Nanobody design against a bacterial YceI-like protein

The starting design is a 125-residue nanobody that sits mainly on the β-strands of a bacterial lipid/polyisoprenoid-binding YceI-like domain-containing protein. All structures and outcomes here are computed predictions, not assay results.

Target: MAQVVVALFIAKNFRLRSTGSHNFDARGKMRFGEILAARQILAAAVFGFAALPGVNLLHAEEVFRQEDHCLAYRTEKTMFFFVNVEVVGKTCEIKSRVEKEGEQVQFEVSFPIRSLDSGNGFRDGDVAEILSVETHPDLRFVSTSLTLEQVRKVLKQGATELPGVLEFAGQPHPVRFPIELSRQSGAWVVTGKLVTSFTGLGLELPTVAGGVVADARDVLELLVHLRFDQVRGLEALQVVEEAQ

Starting nanobody: QVQLVESGGGSVQAGGSLRLSCAASGQGDGVNGIGWFRQAPGKEREGVAALRWGSGTTYYADSVKGRFTVSLDNAKNTVYLQMNSLKPEDTALYYCAAGLPRFRRALRPGEYYYWGQGTQVTVSA

Folding the sequences together gives this model.
Amino acid sequence: MAQVVVALFIAKNFRLRSTGSHNFDARGKMRFGEILAARQILAAAVFGFAALPGVNLLHAEEVFRQEDHCLAYRTEKTMFFFVNVEVVGKTCEIKSRVEKEGEQVQFEVSFPIRSLDSGNGFRDGDVAEILSVETHPDLRFVSTSLTLEQVRKVLKQGATELPGVLEFAGQPHPVRFPIELSRQSGAWVVTGKLVTSFTGLGLELPTVAGGVVADARDVLELLVHLRFDQVRGLEALQVVEEAQ
Amino acid sequence: QVQLVESGGGSVQAGGSLRLSCAASGQGDGVNGIGWFRQAPGKEREGVAALRWGSGTTYYADSVKGRFTVSLDNAKNTVYLQMNSLKPEDTALYYCAAGLPRFRRALRPGEYYYWGQGTQVTVSA
Repeated sequence: MAQVVVALFIAKNFRLRSTGSHNFDARGKMRFGEILAARQILAAAVFGFAALPGVNLLHAEEVFRQEDHCLAYRTEKTMFFFVNVEVVGKTCEIKSRVEKEGEQVQFEVSFPIRSLDSGNGFRDGDVAEILSVETHPDLRFVSTSLTLEQVRKVLKQGATELPGVLEFAGQPHPVRFPIELSRQSGAWVVTGKLVTSFTGLGLELPTVAGGVVADARDVLELLVHLRFDQVRGLEALQVVEEAQ
Repeated sequence: QVQLVESGGGSVQAGGSLRLSCAASGQGDGVNGIGWFRQAPGKEREGVAALRWGSGTTYYADSVKGRFTVSLDNAKNTVYLQMNSLKPEDTALYYCAAGLPRFRRALRPGEYYYWGQGTQVTVSA
């Protein structure tokens, strides 16, 4: 309830003061000092929570290093005074491969759900339970089939939405996974971010302290950073050498 | 969700022919394969034939190769299984299934997400 009281106070002050040209002074208008004070209050709240153990305010921080062959989930929750707290769970225990059948190519990525590490063992246990790890221990993505021509087009364009299925908890979840390709020091790297939701994947929203402290947002980001030289079977395609 | 409805089953004498139909409806997002499976009493469900929608690639179990043909009518969203030179051992409940089968696994039931209710084929000696 402290969050509601502070939100009402801030909304009351913002509604009485419009922000446009700084030279405009309105009755119901904001003075420059009050706008600055509101911003400083929000900044102080952000800094205060960023300094707490287990609070990660990493909105601009890189999830992956250049050498990583890893994937992650990222989500947010709103806490006191509009503070967004990021939660990132990462694994590098992934299996990735591509297979070819005639002119058709299919990409697969999988990992053990228990390999996800957010830096909080209780959270990692809850995530695994939400994903039904006891009956379905792995999460897998399988692409639809692509032709070799389509693969070459993607390499030339440097980006695509890769259609496929996320398989978890014994259920298929069709997705179109946005990916970008880049080349660094002679090596290809795939990065991607799928913005989805817990409810869109048939999952319940996670709760914090029984819903007392914060509301989870229904936003879930799935992130990948894959190195071509660690994708099993990619050499058999012979498309990477042509693009070099 | 994909809904699958099989039809065309029945009784026939050995050496005869039947054509099974699998009418597909619903959202096909995330699937690119249709498979025919069969289960005789007391046996495990086994793959018979499959077709990949986009490429038209077909797959056949060795036991039916040369006798069965799978085909697609895109206009009707219907997959057919033409069964010729039928044998008593072809007697089974035949199922249509849809999924995203991985390469070299098109005849494995575990690669398919959606299943029909089945149609009975009985081949008498």

Numbering is sequential along each chain, not by an antibody scheme. CDR3 makes most contacts, with F103 lying along target E99–E101 and Q104–Q106. CDR2 meets target E101 and Q104, while CDR1 reaches target S145 and P174. Each candidate changes the reference, meaning the best nanobody so far.

1. N32D+R104F is predicted to stabilize the complex and becomes the reference. D32 keeps the hydrogen bond to target S145 and adds one to its backbone. Position 104 trades a salt bridge with target E99 for packing and a backbone hydrogen bond with target E101. Either change could account for the gain.

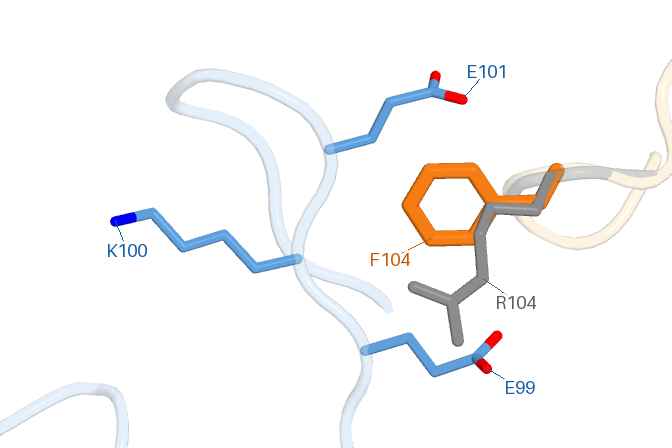
R104F beside target E99, K100 and E101, with the old side chain gray, the new one orange and target residues blue. These views use one predicted model apiece and draw its polar contacts as dashes; a bond that most other predictions lack is treated as absent in the text.

2. Y113M ranks lower and is dropped. Tyrosine rests against target V165, E167 and P172 and hydrogen-bonds to E167. Methionine retains the nonpolar neighbors but loses the glutamate, suggesting that this spot wants a polar tip as well as bulk.

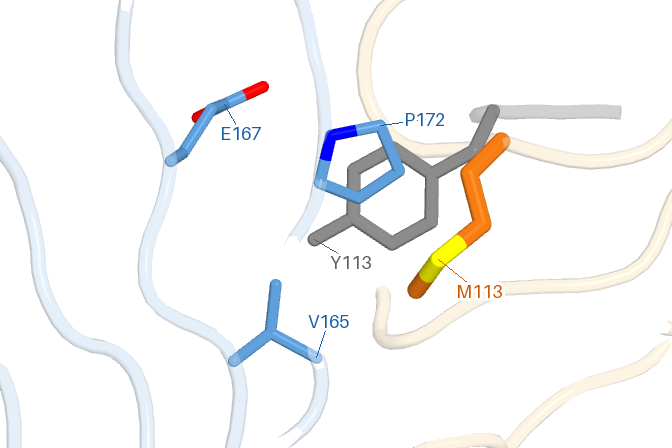
Y113M with target V165, E167 and P172.

3. With L100P+R105Y, predicted affinity falls sharply, so the reference stands. Leucine covers target V142, T144 and V165, whereas proline reaches only V165. R105, though near target R97, forms a salt bridge with target E99 in the reference; tyrosine finds no lasting partner. Both losses could matter.

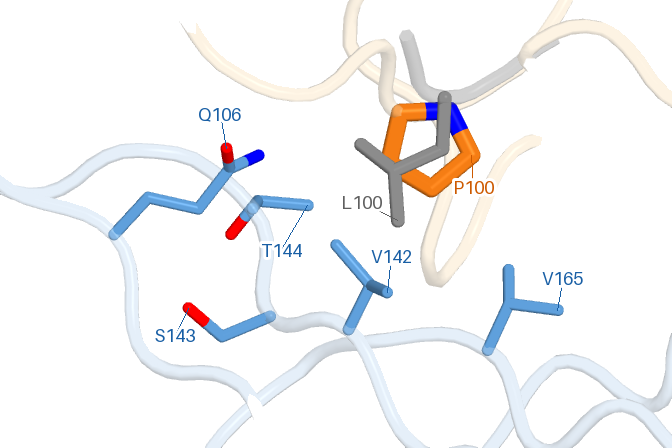
L100P with target V142, T144 and V165.

4. Y113V weakens the modelled interaction and is discarded. Valine touches target P172 and P174 but gives up V165 and E167. A new salt bridge from binder D29 to target R176 apparently cannot compensate. As with methionine, the missing ring and hydroxyl are plausible causes.

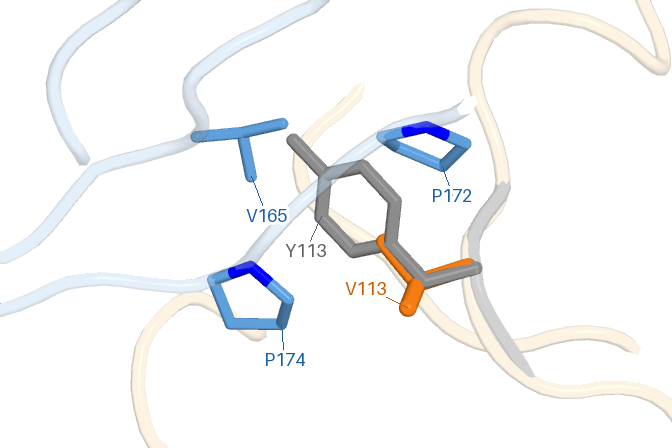
Y113V near target V165, P172 and P174, with the old binder overlaid on the new pose.

5. For G30F+F103H the predicted effect is negative, and neither change stays. F30 rests on target V165 and P174, which glycine only grazes. H103 gains hydrogen bonds to target S145 and the E99 backbone but packs against less of the strand. That lost coverage may be the cost, although F30 is never tested alone.

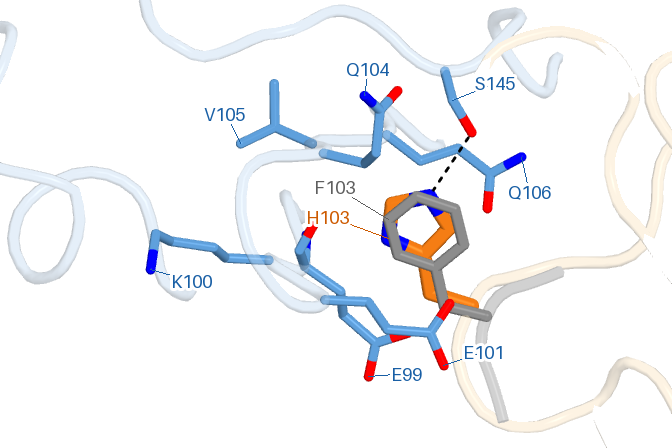
F103H among target E99–E101, Q104–Q106 and S145.

6. R102S is predicted to destabilize the complex severely and is rejected. Arginine forms a salt bridge with target E108 and lies against target V142, despite the positive target R97 and R140 nearby. Serine hydrogen-bonds to E108 and R140, and binder R105 and E111 pick up salt bridges to them, respectively. Arginine's combination of reach, packing and charge seems hard to replace.

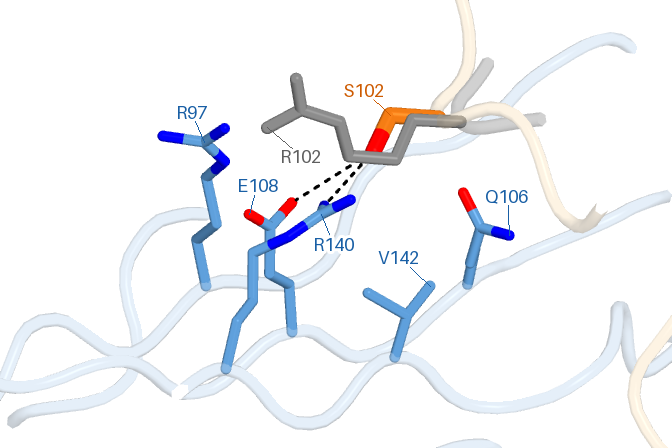
R102S with target R97, E108, R140 and V142.

7. F103Y lowers predicted affinity, leaving the reference unchanged. The ring keeps its strand contacts, while packing on target S145 becomes a hydrogen bond. Elsewhere, binder Y113 loses target V165. Burying a hydroxyl may be costly here, but the contacts give no clear explanation.

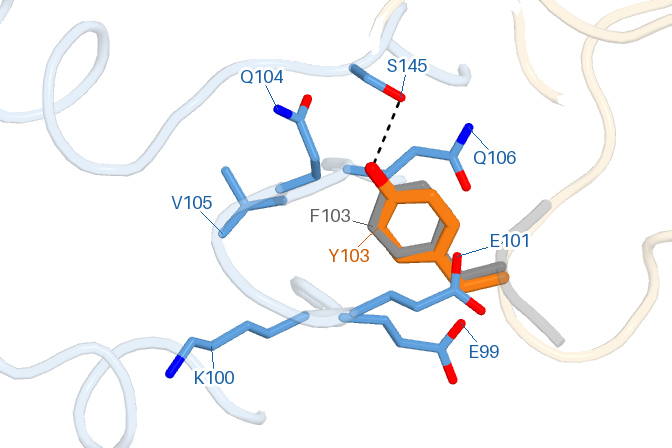
F103Y with target E99–E101, Q104–Q106 and S145.

8. L100N ranks higher and is carried forward. Asparagine gives up leucine's packing on target V142, keeps T144 and V165, and hydrogen-bonds to the backbone of target V142 and S143. Its amide probably satisfies exposed backbone groups, which neither leucine's side chain nor proline's can do.

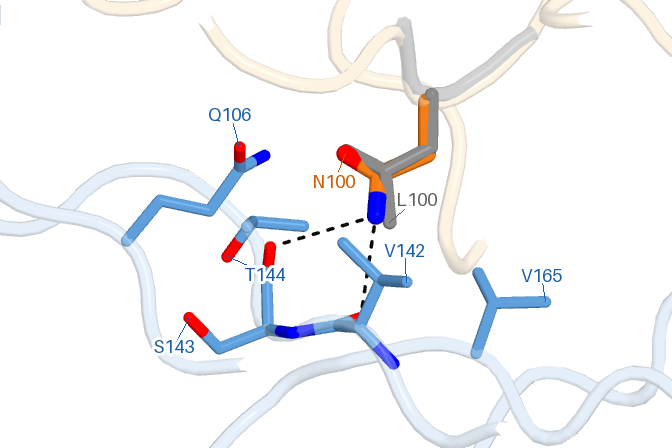
L100N with target V142, S143, T144 and V165.

9. F103Y+R105V ranks far lower and is set aside. No reliable pose emerges, so new contacts cannot be read. Tyrosine is already unfavorable alone in the previous reference, and valine cannot reproduce R105's salt bridge with target E99. The penalties may add up.

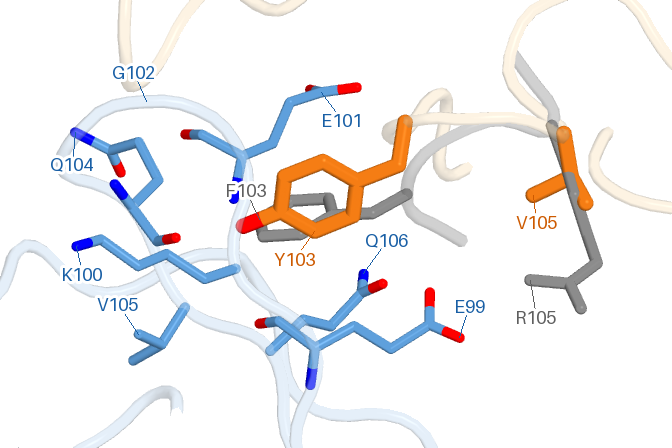
F103Y+R105V overlaid on the earlier design's pose, near target E99–E101 and Q104–Q106.

10. F103L leaves predicted affinity about the same, and phenylalanine stays. Leucine preserves the strand packing and the backbone hydrogen bond to target Q106, but misses target S145. Binder R52 loses its salt bridge, while binder T57 and Y59 gain hydrogen bonds to target Q104. Given the histidine and tyrosine results, nonpolar character seems more important than aromaticity.

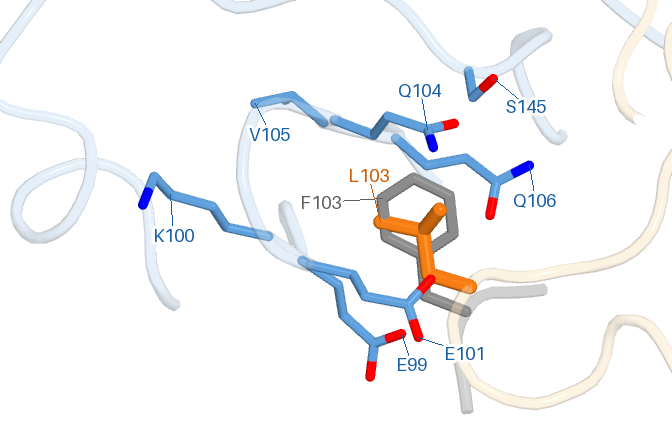
F103L with target E99–E101, Q104–Q106 and S145.

11. With Y113E the modelled interaction gets much weaker, so tyrosine remains. The pose is too uncertain to interpret. Glutamate would remove the ring from target V165 and P172 and put a negative charge where tyrosine hydrogen-bonds to target E167, making repulsion a likely contributor.

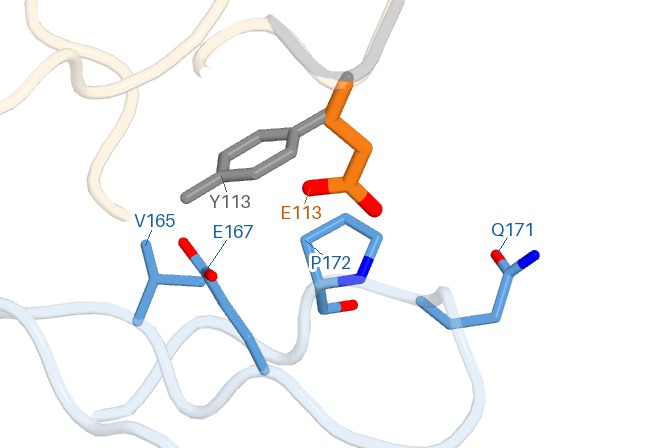
Y113E overlaid on the earlier design's pose, near target V165, E167 and P172.

12. Predicted affinity rises with G28T+D29L, which becomes the reference. Aspartate only brushes target P174, whereas leucine settles against P174, V175 and R176. Position 28 has no persistent target contact before or after. The added nonpolar packing is the likelier explanation, though threonine could help by restricting the loop.

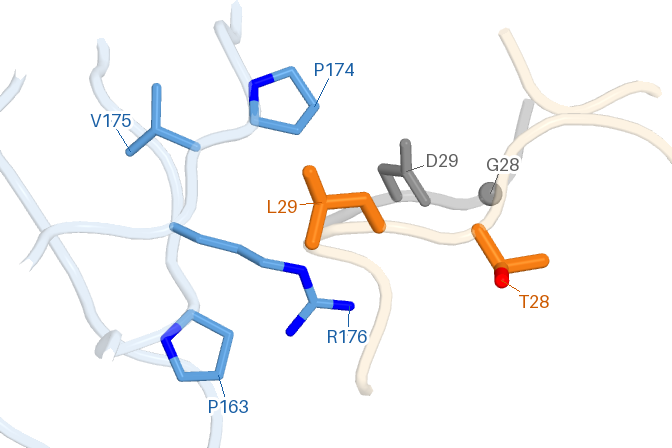
G28T+D29L with target P174, V175 and R176.

13. The predicted effect of R52L is strongly negative, and arginine is retained. Its salt bridge to target E101 gives way to a glancing contact. Binder F104 also loses its backbone hydrogen bond to E101, and binder L29 slips off target V175. Since F103L tolerates losing this bridge, the damage probably involves the wider hydrogen-bond and packing network too.

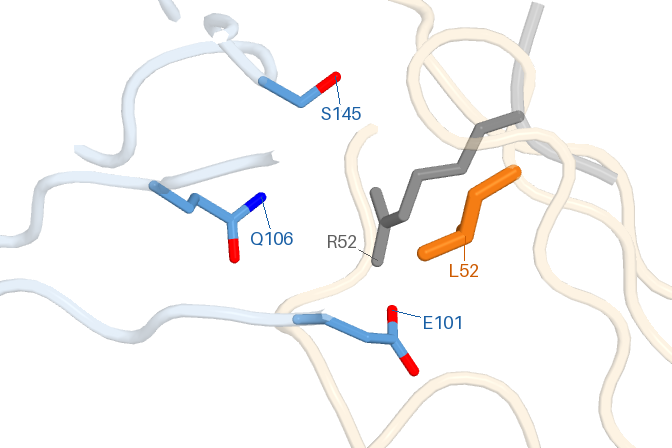
R52L with target E101, Q106 and S145.

14. P101R is predicted to destabilize the complex greatly and is not kept. The backbone hydrogen bond to target Q106 survives, but arginine adds no contact. Binder F103 loses target S145, and binder F104 loses its hold on target E101. Proline probably shapes CDR3 so that its neighbors can land.

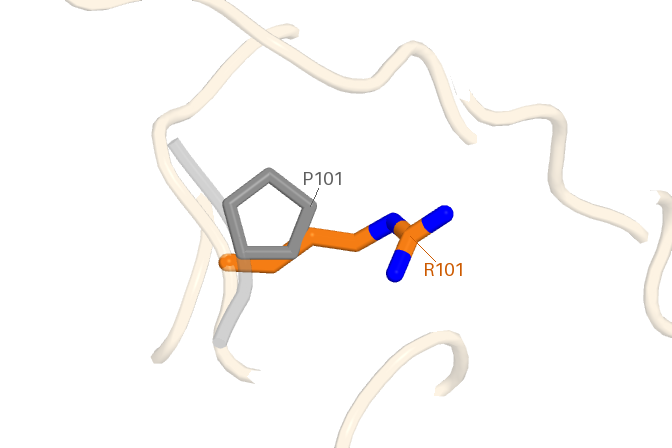
P101R, with no target residue close enough to be drawn.

The best design overall carries G28T+D29L+N32D+L100N+R104F. It ranks far higher than the start, and its interface is predicted with confidence.

Final nanobody: QVQLVESGGGSVQAGGSLRLSCAASGQTLGVDGIGWFRQAPGKEREGVAALRWGSGTTYYADSVKGRFTVSLDNAKNTVYLQMNSLKPEDTALYYCAAGNPRFFRALRPGEYYYWGQGTQVTVSA

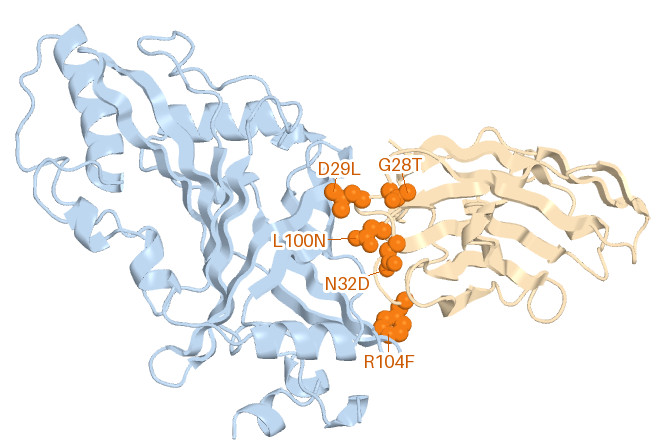
The final complex, with the target pale blue, the binder pale orange and side chains that differ from the start as orange spheres.

The predictions favor a CDR3 with asparagine at 100 for the target's V142–S143 backbone, proline at 101, and arginine at 102 for target E108. Position 103 wants nonpolar bulk, phenylalanine or leucine, along the strands. Tyrosine at 113 suits target V165, E167 and P172, and arginine at 52 suits target E101. L29 on target P174–R176, D32 at target S145, F104 against target E101 and R105 opposite target E99 also look useful, although each is only changed as part of a pair.

The predictions argue against polar rings at 103, nonpolar or acidic replacements for Y113, swapping out P101, and trading R52 or R102 for shorter, uncharged side chains.